# Side-chain replacements in a minibinder against RNA polymerase subunit sigma-24

A surface that mixes nonpolar side chains with charged ones poses a chemical problem: a binder has to cover the first kind without cutting the second off from water or a polar partner. Here that surface is a largely helical site on RNA polymerase subunit sigma-24 from Desulfitibacter, and the binder has 68 residues. All structures and effects on binding come from computational prediction, not measurement.

Target sequence, possibly a single domain: MENFTEIYKRYKLMIYRYFLYLTTSDYLAEELTQETFYQVYVSYGEFKGGSSISTWIIAIARRVYLKYLRQDKKQLTLENGLDEVCAAIDGLPEVILDNKEFRKEILDTLQLLPEIYRSVIILREIEERSFEEIAAVLGKSPSSIRVILHRAKKRFRELFNAKIG

Starting binder: MKIEFKSKKEFEKFIKLLHIYLSLKIAKAVFSSSDEDDFDLSPKAKKRVKEFIKKNEKEIDEIAELLK

Modelled complex:
């Protein structure tokens, strides 16, 4: 049996990245990561092996995030995340530094999406998960994920155009 | 609980790289694989998106390696 310490070390960065992508807040990402691994710890004996352990942990992480949203916790944390994405990153190509305002518009648009749309875009396009893995995380069919992804991208474009236009 | 890095500077660099990577991947995923003449984007938005993707497309893979 793989012990909890090994699971935590192996997957903590993956879960932290997932929350950072979802929230664009390092404070929230740290808080939600801690809660996720607490839930992994208390649920560890219940893992049945029907999916990969990483998919199982991501599913727990998403449930933790949804609980956070339902608790009407203030959206106060969104003020923290994006201010310093910008120009001071050593070692990056100069062309990337020139686009900081545009990057902010993209990330802000992502945050305007409903949670399920954000999750599907992140899991598919950033984390490169299969439709089957995403379906397991969301509790939906793989065919539903294809439809949701299409709609999520369309909604993103609509919101982005409204901000820029 | 903090993610363990050698220094706070390394952690901050990692966070910034993740945000840049996210923005690049999102732009490419959303804007380059659908209808080329983007049915609802203004001419200004189309130009900005095309320039952003073109200027950064070489760097996406390099940034992905840095994040691994």
């Amino acid at each position: 049996m793989e012990n909890f310490t090994e699971i935590y070390k192996r997957y903590k960065l993956m879960i932290y990245r997932y929350f950072l992508y979802l929230t664009t807040s390092d404070y929230l990402a740290e808080e939600l990561t801690q809660e996720t691994f607490y839930q992994v710890y208390v649920s560890y004996g219940e893992f049945k092996g029907g999916s990969s352990i990483s998919t199982w942990i991501i599913a727990i992480a998403r449930r933790v995030y949804l609980k956070y949203l339902r608790q009407d916790k203030k959206q106060l944390t969104l003020e923290n995340g994006l201010d310093e994405v910008c120009a001071a990153i050593d070692g990056l190509p100069e062309v990337i530094l020139d686009n900081k305002e545009f990057r902010k518009e993209i990330l802000d648009t992502l945050q305007l999406l409903p949670e399920i749309y954000r999750s599907v875009i992140i899991l598919r396009e950033i984390e490169e998960r299969s439709f089957e893995e995403i379906a397991a995380v969301l509790g939906k069919s793989p065919s539903s994920i294809r439809v949701i992804l299409h709609r999520a991208k369309k909604r993103f474009r609509e919101l982005f155009n409204a901000k820029i236009g | 609980m903090k993610i363990e890095f050698k220094s706070k500077k390394e952690f901050e660099k990692f966070i910034k790289l993740l945000h840049i990577y996210l923005s690049l991947k999102i732009a490419k995923a959303v804007f380059s694989s659908s209808d080329e003449d983007d049915f609802d984007l203004s001419p200004k938005a189309k130009k900005r998106v095309k320039e952003f993707i073109k200027k950064n497309e070489k760097e996406i893979d390099e940034i992905a390696e840095l994040l691994k």

Each round makes replacements in the parent, the best binder so far.

## Round 1: I3L/I20E

Binder Ile3, in a loop, touches target Leu13, while Ile20 in helix 1 lies against target Leu92, Ile96 and Arg103. The variant ranks about level with the parent and is set aside. Leu3 keeps its contact, and Glu20 trades the two aliphatic partners for a salt bridge to Arg103. New polar interactions may offset the lost packing.

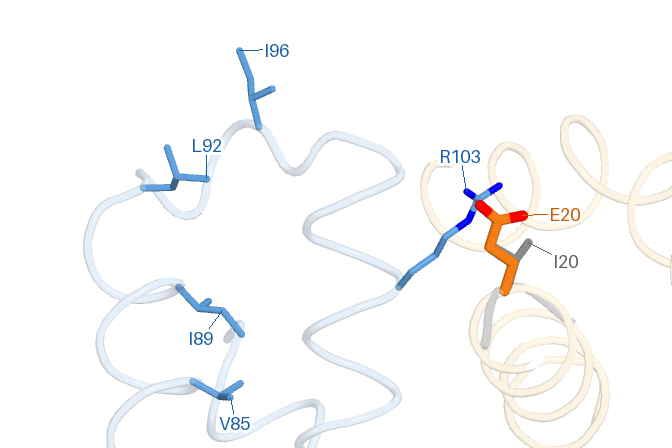
I20E near target Leu92, Ile96 and Arg103, with the old side chain gray, the new one orange and target residues blue. The close-ups each come from a single predicted structure, whose polar contacts are dashed; some don't hold up in repeat predictions, and the text doesn't count them.

## Round 2: K16M/D40N

Binder Lys16 in helix 1 rests on target Ile89. Asp40 in helix 2 has a backbone hydrogen bond with target Asn161 and sits near the like-charged Glu158. The pair is computed to be neutral, so the parent stays. Met16 only grazes Ile89, and Asn40 has no lasting contact, which may cancel any relief from repulsion.

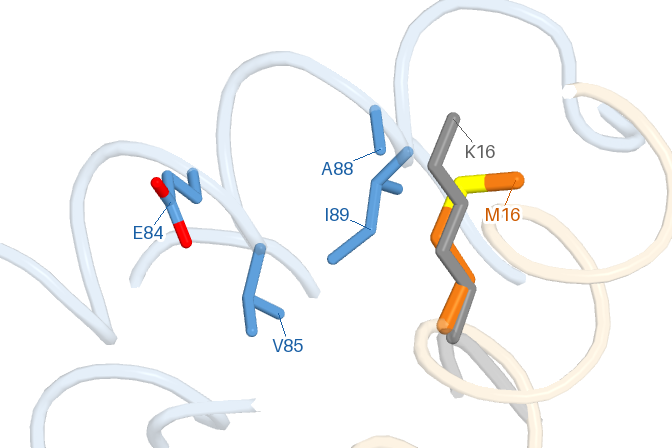
K16M beside target Val85, Ala88 and Ile89.

## Round 3: F11M/R48G

Binder Phe11 in helix 1 meets target Tyr16, and Arg48 in helix 3 meets target Phe102. The ranking hardly moves, and the parent is retained. Met11 merely brushes target Glu30, as Gly48 does Phe102, suggesting that neither original contact is essential.

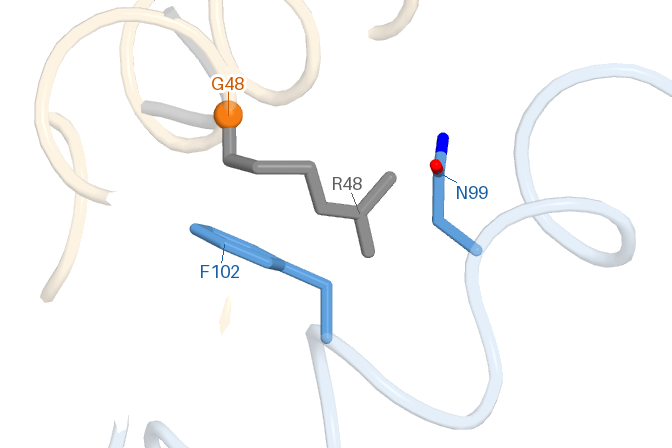
R48G with target Asn99 and Phe102.

## Round 4: L17S/A29P

In binder helix 1, Leu17 touches target Leu92, while Ala29 touches target Glu125 and has a backbone hydrogen bond with Lys153. This variant ranks far worse and is discarded. It cannot be placed reliably on the target, so its contacts are unknown. Proline lacks an amide hydrogen and may disrupt the helix, although losing the leucine could also matter.

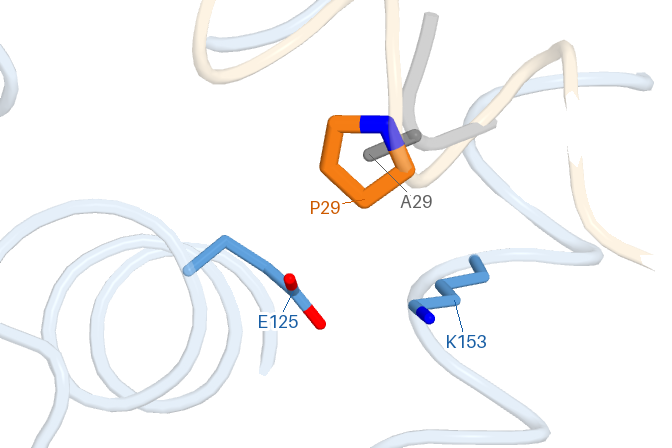
A29P with target Glu125 and Lys153.

## Round 5: K16N/K44F

Binder Lys16 contacts target Ile89, whereas Lys44 in helix 3 has no regular partner on the target. The modelled interaction is essentially unchanged, and the parent stands. Neither new residue engages the target consistently, so the Lys16 contact appears dispensable.

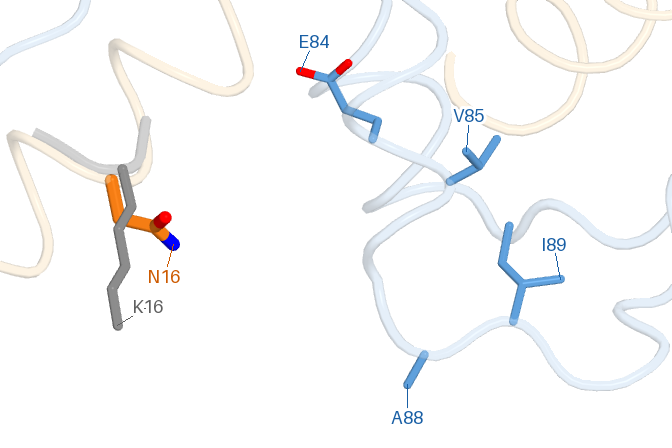
K16N near target Glu84, Val85 and Ile89.

## Round 6: D37E/A45L

Binder Asp37 in helix 2 makes no persistent target contact, and Ala45 in helix 3 only just reaches target Asn161 and Ile164. The modelled interaction gets stronger, and the variant becomes the parent. Leu45 packs against target Phe160, Asn161 and Ile164, while Glu37 skims Arg157. Leucine plausibly covers nonpolar surface that alanine leaves open, but the two replacements are not tested separately.

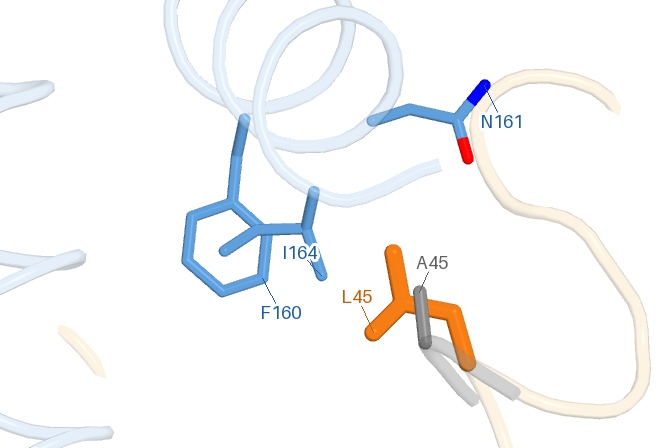
A45L with target Phe160, Asn161 and Ile164.

## Round 7: F11Y/K25I

Binder Phe11 lies against target Tyr16. Lys25 in helix 1 touches target Ile126 and forms a salt bridge with Glu128. The combination is computed to be unfavorable and is dropped. Tyr11 hydrogen-bonds to target Tyr16 and Glu30, and Ile25 contacts target Glu125 and Ile126 without the salt bridge. Losing that charge pair is one possible cost, and removing water from the new hydroxyl is another.

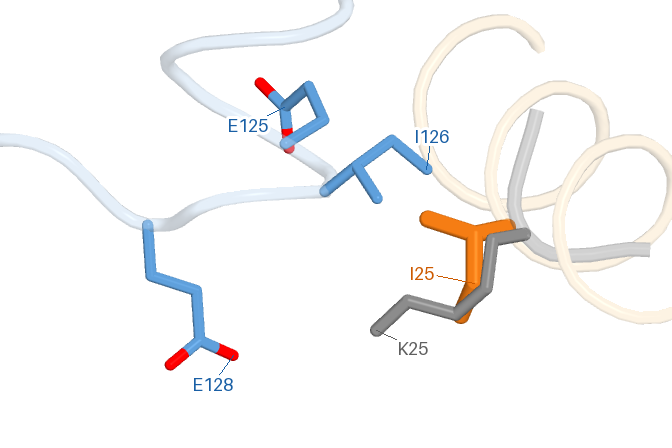
K25I among target Glu125, Ile126 and Glu128.

## Round 8: A29Y/N56I

Binder Ala29 sits against target Glu125, and Asn56 in helix 3 lightly touches target Val95, Ile96 and Asn99. The design ranks much worse than the parent, which stays, and no dependable bound arrangement emerges. Tyrosine may be too bulky here. Together with round 4, this suggests that position 29 needs a small, helix-compatible residue, though neither round isolates it.

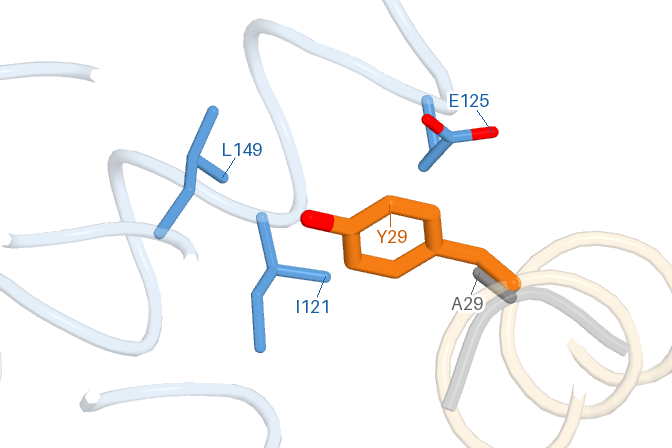
A29Y with target Ile121, Glu125 and Leu149.

## Round 9: L22K/D40Y

Binder Leu22 in helix 1 nestles among target Tyr21, Leu107, Leu110 and Ile126. In this parent, Asp40 has a salt bridge to target Arg157 as well as its bond with Asn161. The modelled interaction gets weaker, so neither replacement is kept. Lys22 hydrogen-bonds to the backbone of target Tyr21 but loses Leu110, and Tyr40 retains only the Asn161 bond. A charge in a nonpolar pocket, the lost salt bridge, or both may be responsible.

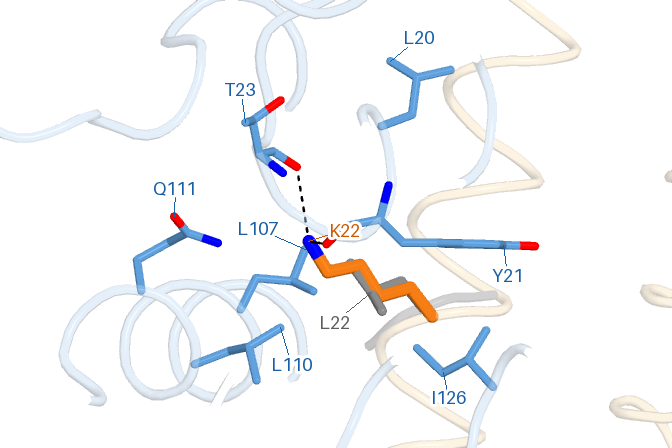
L22K among target Tyr21, Leu107, Leu110 and Ile126.

## Round 10: I3M/F14Y

Binder Ile3 now touches target Tyr16, and Phe14 in helix 1 rests on target Leu13. The variant ranks better and takes over as parent. Tyr14 hydrogen-bonds to target Arg17. Met3 has no stable contact, but binder Met1 and Glu4 gain contacts with target Lys12, and Met1 also with Leu13. The benefit could come from the added hydroxyl, a rearranged N-terminus, or both.

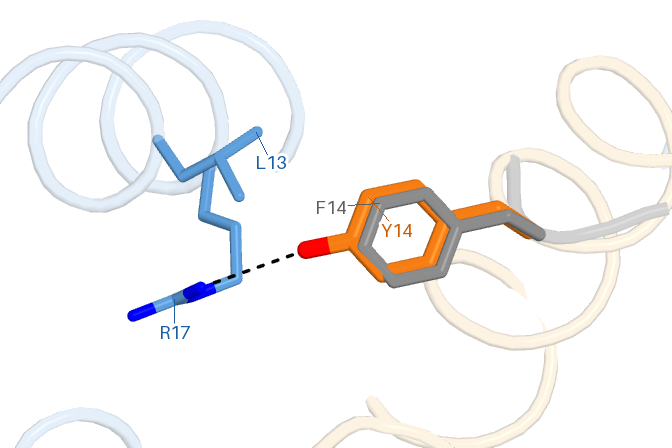
F14Y beside target Leu13 and Arg17.

## Round 11: L41V/F52Y

Binder loop residue Leu41 contacts target Arg157 and Asn161, while Phe52 in helix 3 lies among target Asn99, Phe102, Arg103 and Ile106. The computed effect is negligible, leaving the parent in place. Val41 loses Asn161 and Tyr52 loses Arg103, but the remaining packing apparently suffices.

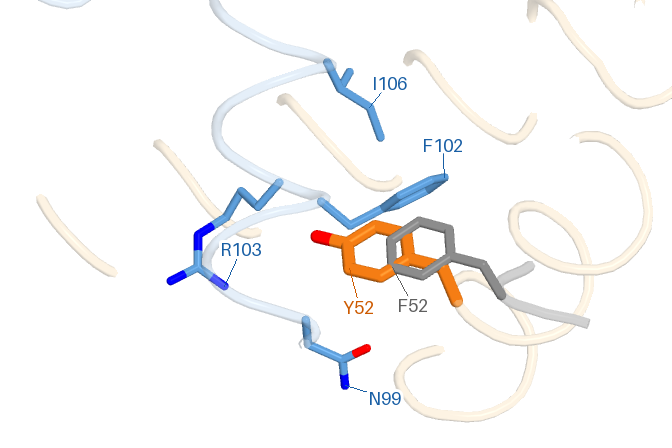
F52Y among target Asn99, Phe102, Arg103 and Ile106.

## Round 12: K2R/V49T

Binder Lys2, in the N-terminal loop, has no sustained target contact, and Val49 in helix 3 touches target Phe102. The pair is computed to be favorable and is carried forward. Arg2 makes only glancing contact with target Glu30, as does Thr49 with target Phe102 and Phe160. Binder Asp40 regains a salt bridge to target Arg157, but the contacts of the replaced residues do not explain the gain.

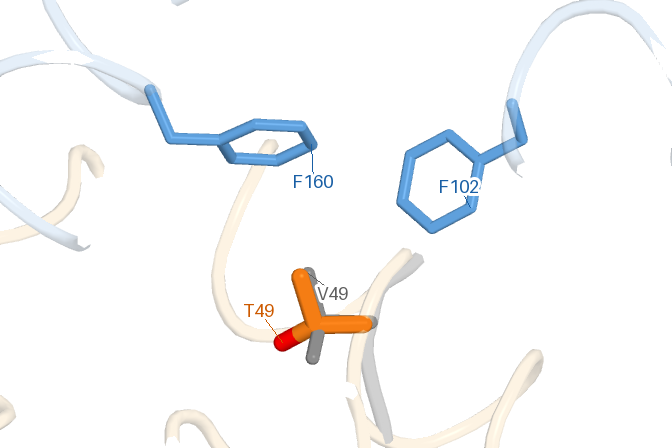
V49T with target Phe102 and Phe160.

## Round 13: L22A/K44R

Binder Leu22 occupies the pocket of target Tyr21, Leu107, Leu110 and Ile126, and Lys44 has no consistent target partner. The variant ranks about the same and is not adopted. Ala22 keeps only target Tyr21, Arg44 stays unengaged, and binder His19 picks up Leu107, perhaps compensating. This tolerance suggests that reduced packing at position 22 does not by itself explain round 9.

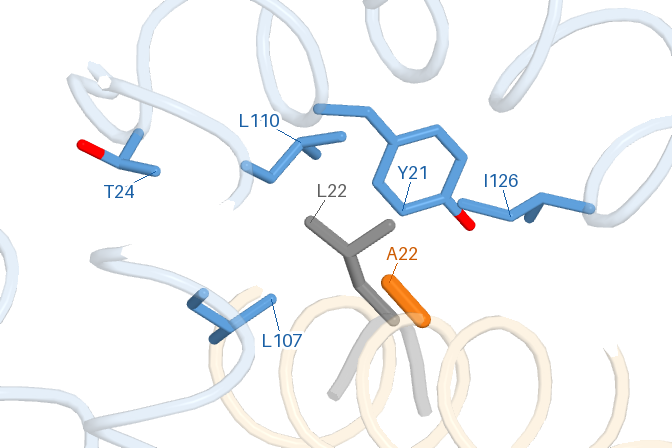
L22A with target Tyr21, Leu107, Leu110 and Ile126.

## Round 14: F11Y/F52Y

Binder Phe11 contacts target Tyr16, and Phe52 contacts target Asn99, Phe102, Arg103 and Ile106. With a hydroxyl on each ring, the design ranks worse, and the parent remains. Both tyrosines keep these partners, and Tyr11 adds a hydrogen bond to Tyr16. Contacts elsewhere are both gained and lost, offering no clear explanation.

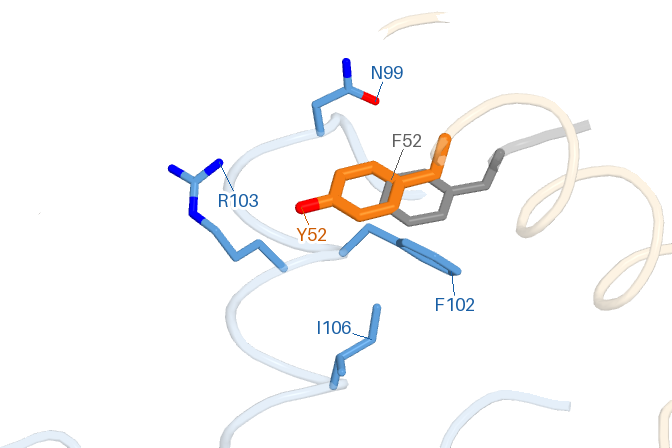
F52Y beside target Asn99, Phe102, Arg103 and Ile106.

## Round 15: F11Y/H19L

Binder Phe11 again starts against target Tyr16, while His19 in helix 1 touches target Leu20, Thr24 and Val85. The modelled interaction holds steady, and the parent is kept. Leu19 has the same partners as histidine, and Tyr11 again hydrogen-bonds to Tyr16. Tyrosine at position 11 thus does not always bring a decline, but none of its pairings improves the ranking.

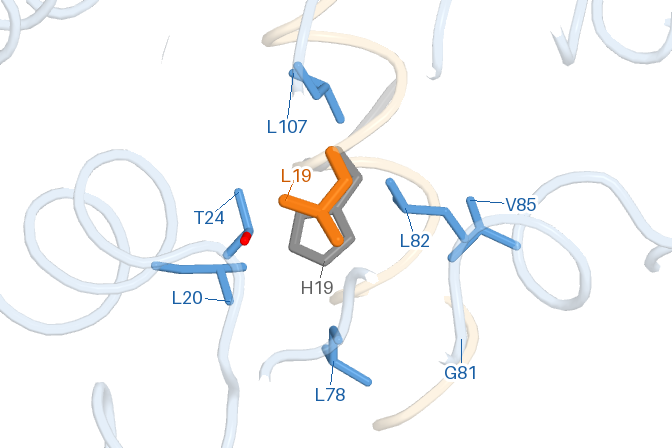
H19L near target Leu20, Thr24 and Val85.

## Round 16: L22A/F52Y

Binder Leu22 fills its nonpolar pocket, and Phe52 lies along the target helix bearing Phe102. The result is computed to be neutral, with no change of parent. Ala22 again touches only target Tyr21, binder His19 again reaches target Leu107, and Tyr52 preserves the ring's contacts. As in round 11, Tyr52 seems tolerated, so the decline in round 14 may depend on combining the two tyrosines.

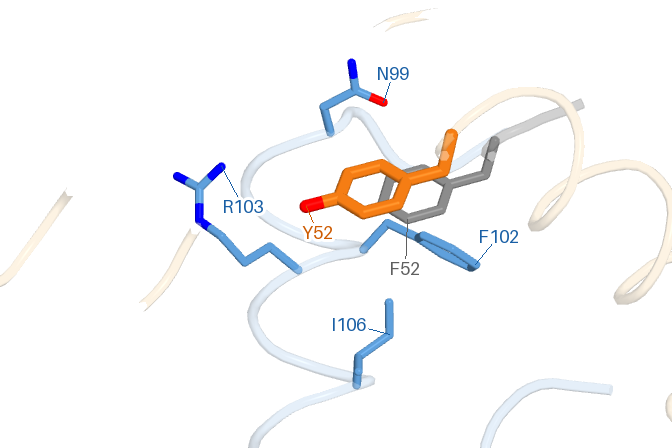
F52Y with target Asn99, Phe102, Arg103 and Ile106.

## The final design

The round 12 design is the best overall. It carries K2R/I3M/F14Y/D37E/A45L/V49T, ranks far better than the starting binder, and has a confidently predicted interface.

Final binder: MRMEFKSKKEFEKYIKLLHIYLSLKIAKAVFSSSDEEDFDLSPKLKKRTKEFIKKNEKEIDEIAELLK

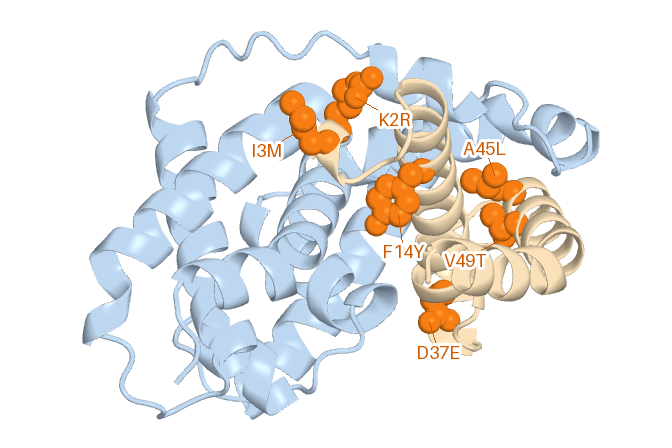
The final complex, with the target pale blue, the binder pale orange and side chains that differ from the start as orange spheres.

## What this target wants from a binder

The predictions favor a largely nonpolar face on binder helix 1. Leu18 meets target Leu20 and Tyr21, Leu22 and Ile26 meet target Leu110 and Ile126, and Val30 and Phe31 meet target Phe156. Of these binder positions only 22 is varied, and it accepts alanine. Helix 3 extends the face with an aromatic ring at position 52, beside target Phe102, and leucine at 45, beside target Phe160.

Around this core, the favored design pairs binder Tyr14 with target Arg17, Lys25 with target Glu128, and Asp40 with target Lys154 and Arg157. Because replacements come in pairs, single-residue preferences remain inferences.

The predictions argue most strongly against the variants with proline or tyrosine in place of Ala29. They also disfavor those that put lysine at position 22, exchange the salt-bridging Lys25 or Asp40 for isoleucine or tyrosine respectively, or place tyrosine at both 11 and 52.